Scientist: What surface does the nanobody cover on this DUF3572 family protein from Alphaproteobacteria?

Colleague: A mostly helical face, centred on the helix near the N-terminus, that mixes hydrophobic, polar and charged side chains. All structures and outcomes here come from a predictive model, so real binding may differ.

Scientist: The target sequence is MDKDRAEIISINCLSFIAADEKYLAGYLNLTGTDIYQLKKNTENPDEMPSILASVLDYLMQNETYLIEFSEVYEVDPTDIQKARRLFPGADLF

The starting nanobody is QVQLQESGGGLVQAGGSLRLSCAASEHISSINTVGWFRQAPGKEREFVAAIYVFVGRTYYADSVKGRFTISRDNAKRTQYLQMSSLKPEDTAVYYCAASRFGSGDPRELDYSYWGQGTQVTVSS

The predicted pose of the binder on its target:
Amino acid sequence: MDKDRAEIISINCLSFIAADEKYLAGYLNLTGTDIYQLKKNTENPDEMPSILASVLDYLMQNETYLIEFSEVYEVDPTDIQKARRLFPGADLF
Amino acid sequence: QVQLQESGGGLVQAGGSLRLSCAASEHISSINTVGWFRQAPGKEREFVAAIYVFVGRTYYADSVKGRFTISRDNAKRTQYLQMSSLKPEDTAVYYCAASRFGSGDPRELDYSYWGQGTQVTVSS
Repeated sequence: MDKDRAEIISINCLSFIAADEKYLAGYLNLTGTDIYQLKKNTENPDEMPSILASVLDYLMQNETYLIEFSEVYEVDPTDIQKARRLFPGADLF
Repeated sequence: QVQLQESGGGLVQAGGSLRLSCAASEHISSINTVGWFRQAPGKEREFVAAIYVFVGRTYYADSVKGRFTISRDNAKRTQYLQMSSLKPEDTAVYYCAASRFGSGDPRELDYSYWGQGTQVTVSS
């Protein structure tokens, strides 16, 4: 999987989570941040790869959300796992 | 139903500038991406620019890079296309588009909502 496609998948995952109050609240609680800080960090190129990694991890830990994302965005769940490998902290899971 | 409406098109001399705006008739919840496309007579519709609503990451067709800027005012739910250094080749009907869910690459996806188009004519 190339880096451009991995980024597209991961940004779509972030958008998916941010669009639902329940998913967003769960993500913010898990990562110990708030919406203001998250938005600010997405504007920082040095922080963005870690944010995308944590979004993919959140989605992969929640099978129901993973299935819903995969169906709505028409992405093979295995491509989500492949994309994860291109971001920081790969192989810890 | 939700409809997008473009404004700001018109006639301009080569080298000139125009700013296109696009607004929705009502709030579209969970917008993921917005974009601009154009279609010249006898040609297929082509991608111009797109932006992710939440993260602000932008994409441009090679033919407009450095001359066009897409932006979005999330408070007003309005996207803009600032066009500068316009060329006769930019003459086309410009369409705005929006999608609630990205079904892939913003440059290639089938957008869910479309405007009626606004004519941009660049004279030499």

How do they meet?

Colleague: Numbering runs sequentially along each chain, without an antibody scheme. The binder's CDR1 hydrogen-bonds to target Asn12 and Ser15. CDR2 covers a hydrophobic stretch including Ile8, Ile11, Leu14 and Ile35, while CDR3 reaches Asp4, Asn12, Val72 and Tyr73.

Scientist: Take a candidate with Tyr52 to Arg in CDR2, plus Phe101 to Val and Gly102 to Ser in CDR3. Tyr52 lies against target Ile11 and hydrogen-bonds to Asn12, Phe101 rests on Val72 and Tyr73, and Gly102 grazes Asn12 and Tyr73. What happens?

Colleague: This is predicted to impair binding severely, and no reliable pose emerges. A charge beside Ile11 may be costly, but the three substitutions cannot be separated.

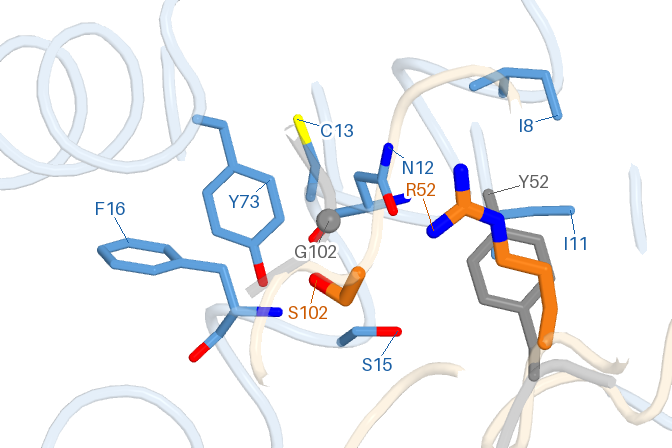
Tyr52 to Arg and Gly102 to Ser are overlaid on the earlier pose near target Ile11, Asn12 and Tyr73, with old side chains gray, new ones orange and target residues blue. These views use one predicted model apiece and draw its polar contacts as dashes; some don't hold up in repeat predictions, and the text doesn't count them.

Scientist: What about Tyr52 to Trp alone, at that same contact with Ile11 and Asn12?

Colleague: It is predicted to be deleterious. The placement becomes uncertain, so I can only infer that the larger ring fits poorly against the helix.

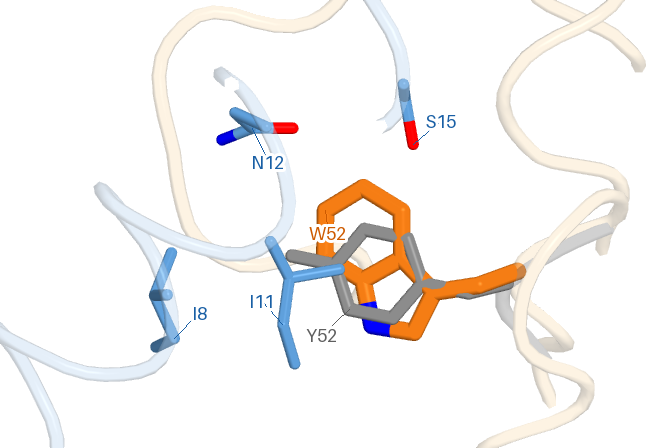
Tyr52 to Trp is shown with target Ile8, Ile11, Asn12 and Ser15.

Scientist: Suppose we combine Ser30 to Thr in CDR1, Phe101 to Tyr and Asp105 to Asn. Ser30 brushes target Ala19, Phe101 meets Val72 and Tyr73, and Asp105 sits near the similarly charged Asp4.

Colleague: That candidate is inferior by the score and lacks a trustworthy pose. Removing a possible repulsion sounds helpful, but any benefit is hidden in the combination.

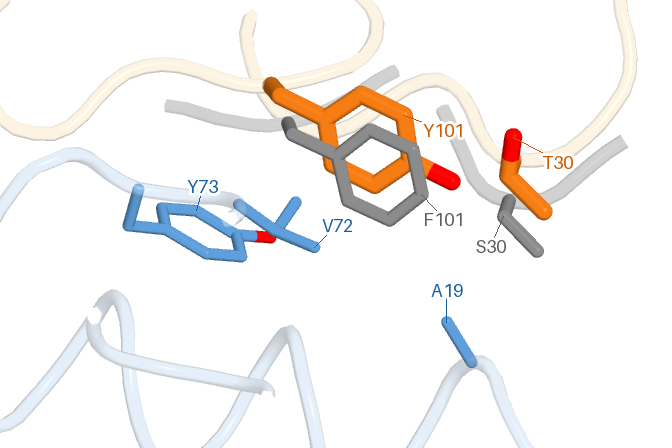
Phe101 to Tyr and Ser30 to Thr appear with target Ala19, Val72 and Tyr73.

Scientist: And Tyr59 to Glu with Phe101 to Trp? Tyr59 in CDR2 leans on target Ile8, and Phe101 on Val72 and Tyr73.

Colleague: The pair is predicted to destabilize the complex greatly, leaving no dependable arrangement to inspect. Glutamate would cover Ile8 poorly and bring negative charge toward Asp4 and Glu7, though the tryptophan could also be responsible.

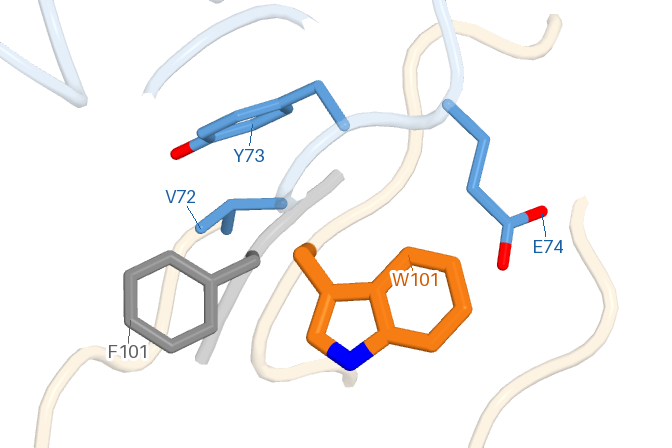
Phe101 to Trp is drawn beside target Val72, Tyr73 and Glu74.

Scientist: How about Ser30 to Gly, Asn32 to Gly and Ser103 to Thr? Asn32 hydrogen-bonds to target Asn12 and Ser15, while Ser30 and Ser103 only skim Ala19 and Tyr73, respectively.

Colleague: These are predicted to diminish binding, and the model cannot place the binder with confidence. Glycine cannot make asparagine's side-chain hydrogen bonds, and two glycines may loosen CDR1.

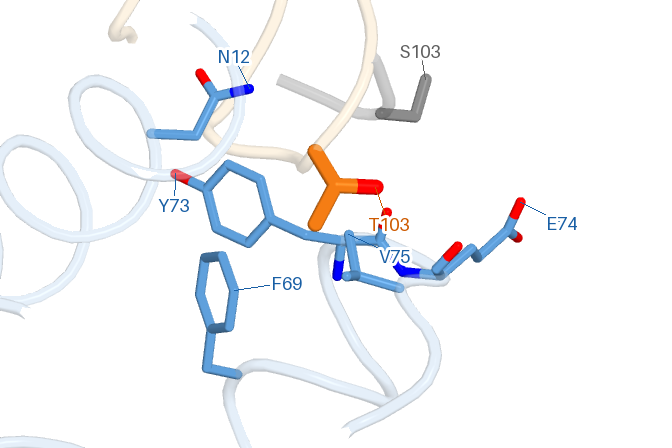
Ser103 to Thr is superimposed on the earlier pose near target Asn12, Phe69 and Tyr73.

Scientist: Arg107 in CDR3 forms a salt bridge with target Asp4. What does Arg107 to Lys do?

Colleague: It is predicted to impair binding, again with an unresolved pose. The charge is conserved, so arginine's reach or its broad, flat tip may matter. The starting design remains the incumbent.

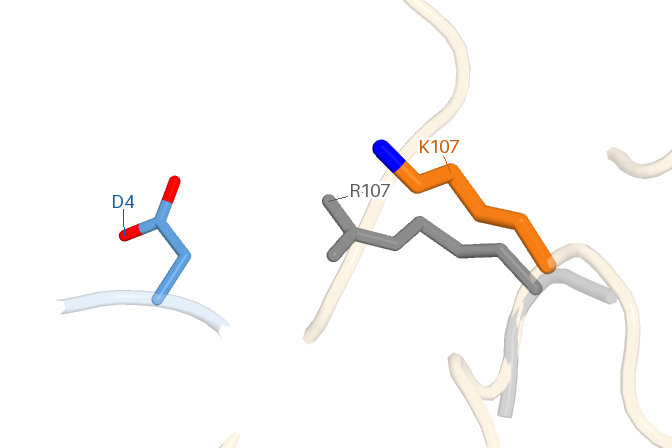
Arg107 to Lys is shown with target Asp4.

Scientist: Consider Tyr52 to Phe with Gly56 to Ser. Tyr52 has its Ile11 contact and Asn12 hydrogen bond, whereas Gly56 has no lasting contact with the target.

Colleague: The pair is predicted to improve binding and becomes the incumbent. Phe52 still lies against Ile11 and Asn12, without the hydrogen bond, and Ser56 stays clear of the target. Elsewhere, Phe101 gains target Ala19 and Val55 loses Leu14. A plain ring may suit this spot better than tyrosine, tryptophan or arginine, but Ser56 could also help by shaping the loop.

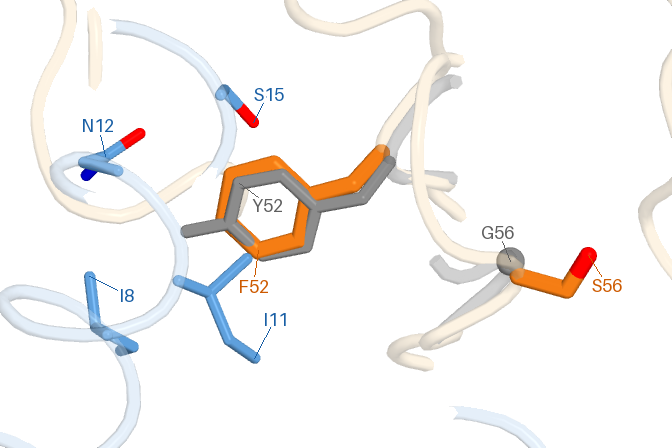
Tyr52 to Phe and Gly56 to Ser appear with target Ile8, Ile11, Asn12 and Ser15.

Scientist: In that design, the binder's Val55 touches target Ile11 and Thr42. What about Val55 to Ile?

Colleague: It is predicted to stabilize the complex, so Ile55 is carried forward. It keeps both contacts and also reaches Met48. The extra carbon probably fills a little more of this hydrophobic patch.

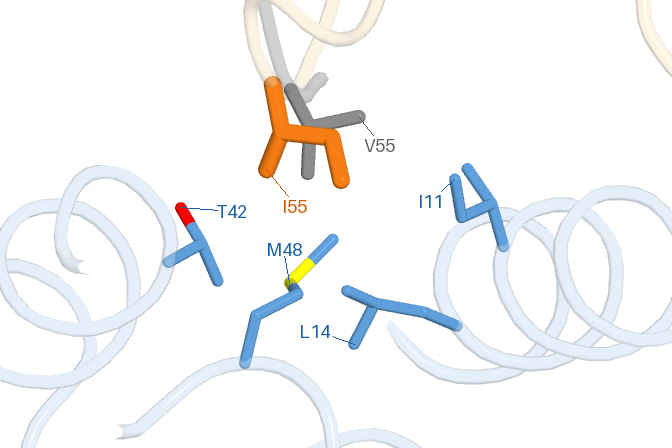
Val55 to Ile is drawn among target Ile11, Leu14, Thr42 and Met48.

Scientist: Phe101 now rests against target Ser15, Ala19 and Tyr73. How does Phe101 to Glu fare?

Colleague: By the score, it is inferior to the incumbent. Glu101 only grazes Val72 and Tyr73, so the ring's packing seems to be lost with nothing to replace it.

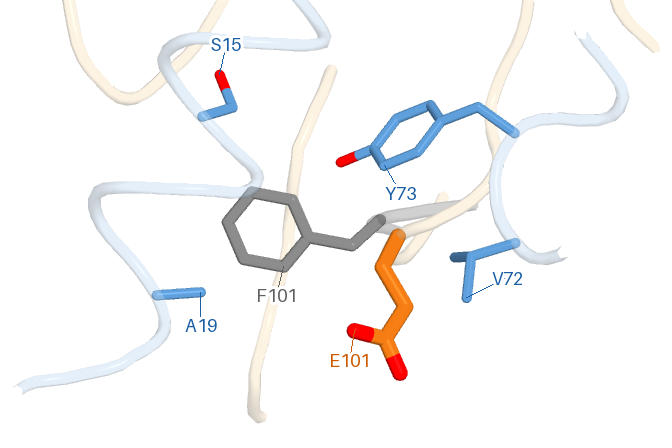
Phe101 to Glu is shown with target Ser15, Ala19, Val72 and Tyr73.

Scientist: What if Phe101 to Glu comes with Gly104 to Ser and Tyr111 to Ala, all in CDR3? Phe101 has those same contacts, the Gly104 backbone hydrogen-bonds to target Asn12, and Tyr111 makes no consistent contact.

Colleague: Together they are predicted to boost binding, and all three enter the incumbent. Glu101 only brushes Ser15, Ala19 and Tyr73, and Ala111 stays off the target. However, Ser104 makes backbone hydrogen bonds with both Arg5 and Asn12, and Ser103 gains one with Asn12, which suggests a better seated loop. Since Glu101 alone is unfavorable, the gain presumably needs Ser104, Ala111 or both.

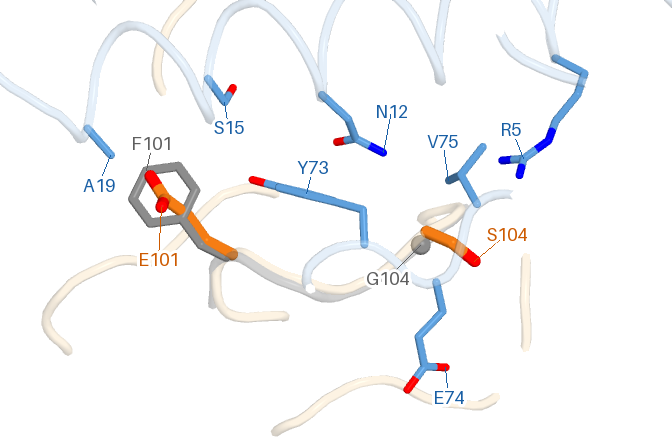
Phe101 to Glu and Gly104 to Ser appear with target Arg5, Asn12, Ser15, Ala19 and Tyr73.

Scientist: Take Arg57 to Pro with Ser99 to Phe. Arg57 in CDR2 forms a salt bridge with target Glu7 and lies against Ile11, while Ser99 in CDR3 has no steady partner on the target.

Colleague: This candidate is predicted to be deleterious. Pro57 touches Ile11 and Met48, and Phe99 does not engage the target. Ile55 gains Leu14 and Lys39, and Tyr59 gains Ile11, yet that added packing apparently cannot offset the missing salt bridge or any strain in the loops.

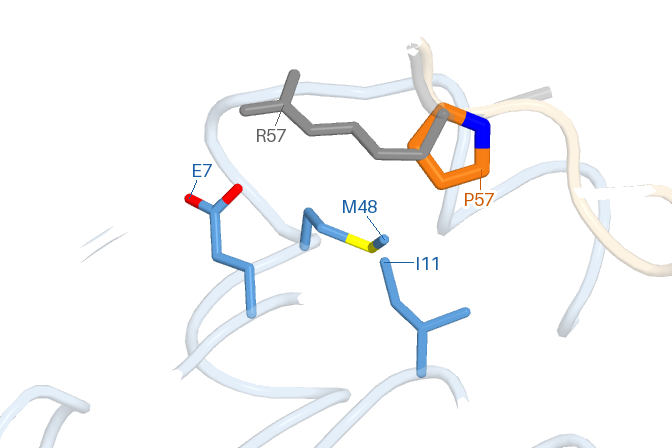
Arg57 to Pro is drawn with target Glu7, Ile11 and Met48.

Scientist: In the incumbent, Asp105 forms a salt bridge with target Arg5 and contacts Ile8. What about Asp105 to Ser?

Colleague: The substitution is predicted to destabilize the complex. Ser105 loses the bridge and scarcely reaches Ile8. Phe52 also loses Ile8, and Tyr59 loses Asp4 and Glu7. Arg107 regains its bridge to Asp4, and Ile55 and Glu101 pick up Leu14 and Val72, but evidently that is not enough. Asp105 likely helps hold the binder against the start of the helix.

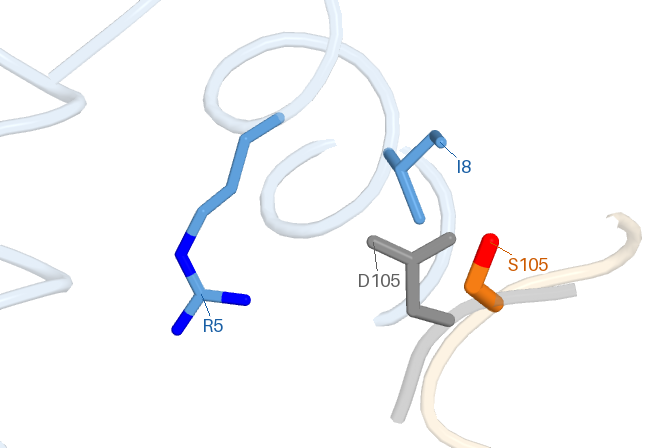
Asp105 to Ser is shown beside target Arg5 and Ile8.

Scientist: And Phe54 to Val with Gly102 to Asn? Phe54 in CDR2 nestles among target Leu14, Ala18, Ile35 and Lys39, and Gly102 skims Val72 and Tyr73.

Colleague: Those are predicted to diminish binding. Val54 makes no lasting contact, Asn102 just brushes Val72, and Ile55 trades Thr42 for Met48. Valine is probably too short to span the patch that the ring covers, although Asn102 may contribute.

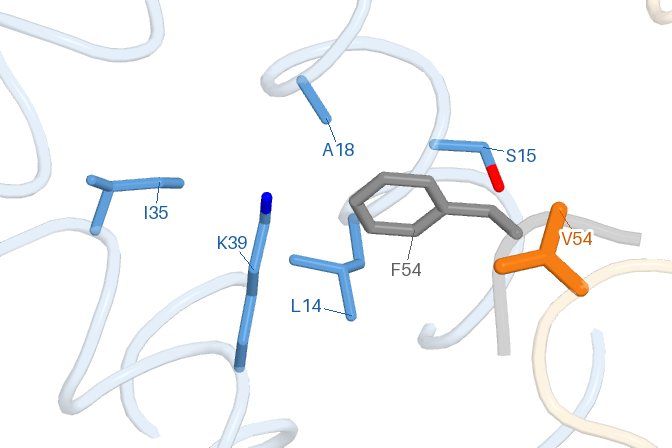
Phe54 to Val appears with target Leu14, Ala18, Ile35 and Lys39.

Scientist: Suppose we take Asn32 to Pro, Phe54 to Arg and Gly102 to Pro. The original residues hold the hydrogen bonds to target Asn12 and Ser15, the patch around Leu14, and the light touch on Val72 and Tyr73, respectively.

Colleague: That candidate is far inferior by the score. Pro102 does settle against Val72 and Tyr73, but Pro32 and Arg54 both disengage, and Ile55 again swaps Thr42 for Met48. Losing two anchors probably dominates. Proline has no side-chain hydrogen bonds to offer, and arginine ill suits a hydrophobic patch edged by Lys39.

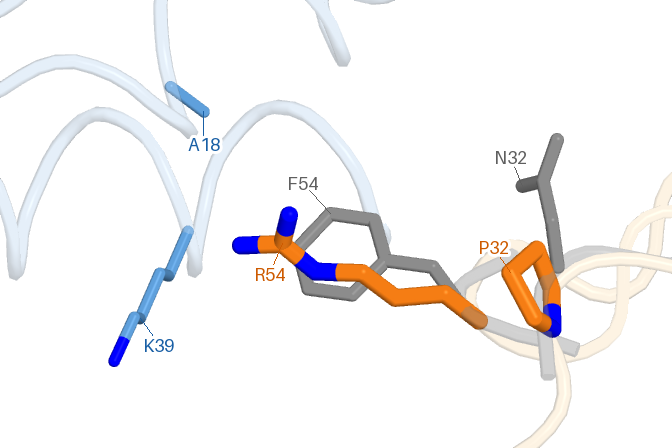
Phe54 to Arg and Asn32 to Pro are shown with target Ala18 and Lys39, with the old binder overlaid on the new pose.

Scientist: What about Arg57 to Leu alone, where arginine pairs with target Glu7 and rests on Ile11?

Colleague: It is predicted to impair binding sharply. Leu57 touches both residues but cannot form the salt bridge. Together with the proline candidate, this suggests that hydrophobic contact here does not replace the positive charge.

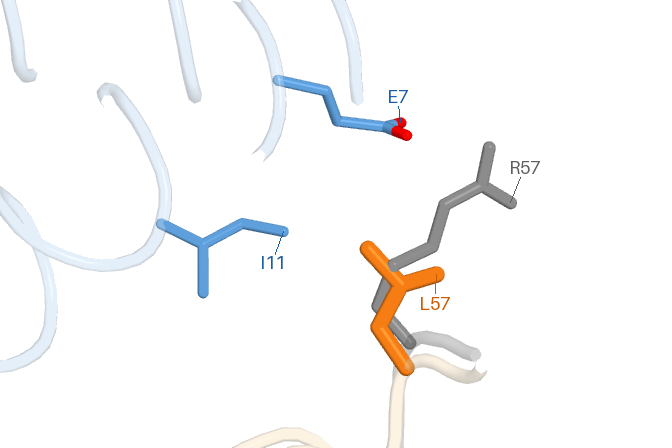
Arg57 to Leu is drawn beside target Glu7 and Ile11.

Scientist: How about Phe54 to Lys, Ser104 to Thr and Asp105 to Gly? Phe54 covers the target's Leu14 patch, the Ser104 backbone bonds to Arg5 and Asn12, and Asp105 meets Arg5 and Ile8.

Colleague: The combination is predicted to be strongly deleterious, and no credible pose results. It removes both the ring and the acid that pairs with Arg5, consistent with earlier losses at those positions. The threonine's share is unknown.

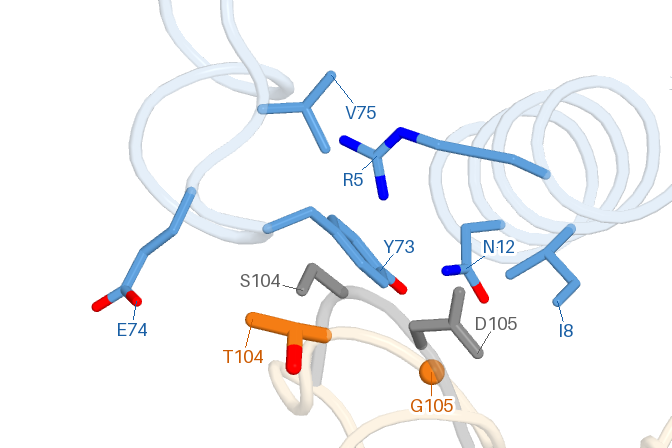
Ser104 to Thr and Asp105 to Gly appear with target Arg5, Ile8, Asn12 and Tyr73.

Scientist: Which design comes out best overall?

Colleague: The one carrying Tyr52 to Phe, Val55 to Ile, Gly56 to Ser, Phe101 to Glu, Gly104 to Ser and Tyr111 to Ala. It is far superior to the start by the score, with a confidently modelled interface. Its sequence is QVQLQESGGGLVQAGGSLRLSCAASEHISSINTVGWFRQAPGKEREFVAAIFVFISRTYYADSVKGRFTISRDNAKRTQYLQMSSLKPEDTAVYYCAASREGSSDPRELDASYWGQGTQVTVSS

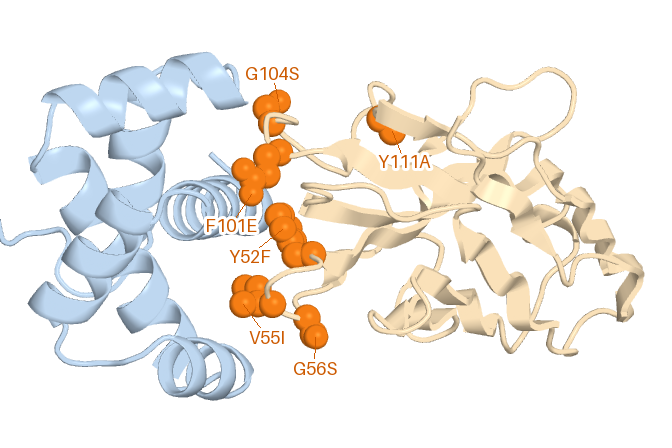
The whole final complex shows the target in pale blue and the binder in pale orange, with side chains that differ from the start as orange spheres.

Scientist: So what does this target want from a binder?

Colleague: The predictions favor hydrophobic coverage flanked by matched charges. In CDR2, that means Phe52 over target Ile8 and Ile11, Phe54 across Leu14, Ala18, Ile35 and Lys39, Ile55 against Ile11 and Thr42, and Tyr59 on Ile8 with a hydrogen bond to Glu7. The binder's Arg57 should pair with target Glu7, and its Asp105 with Arg5. Asn32 supplies hydrogen bonds to Asn12 and Ser15, the backbone at Ser103 and Ser104 also engages Asn12, and Pro106 and Arg107 close over Ile8.

They disfavor tryptophan at 52 and the loss of either salt bridge, even when new packing appears. Though seen only in combinations, a small or positively charged residue at 54 and the removal of Asn32 also look best avoided.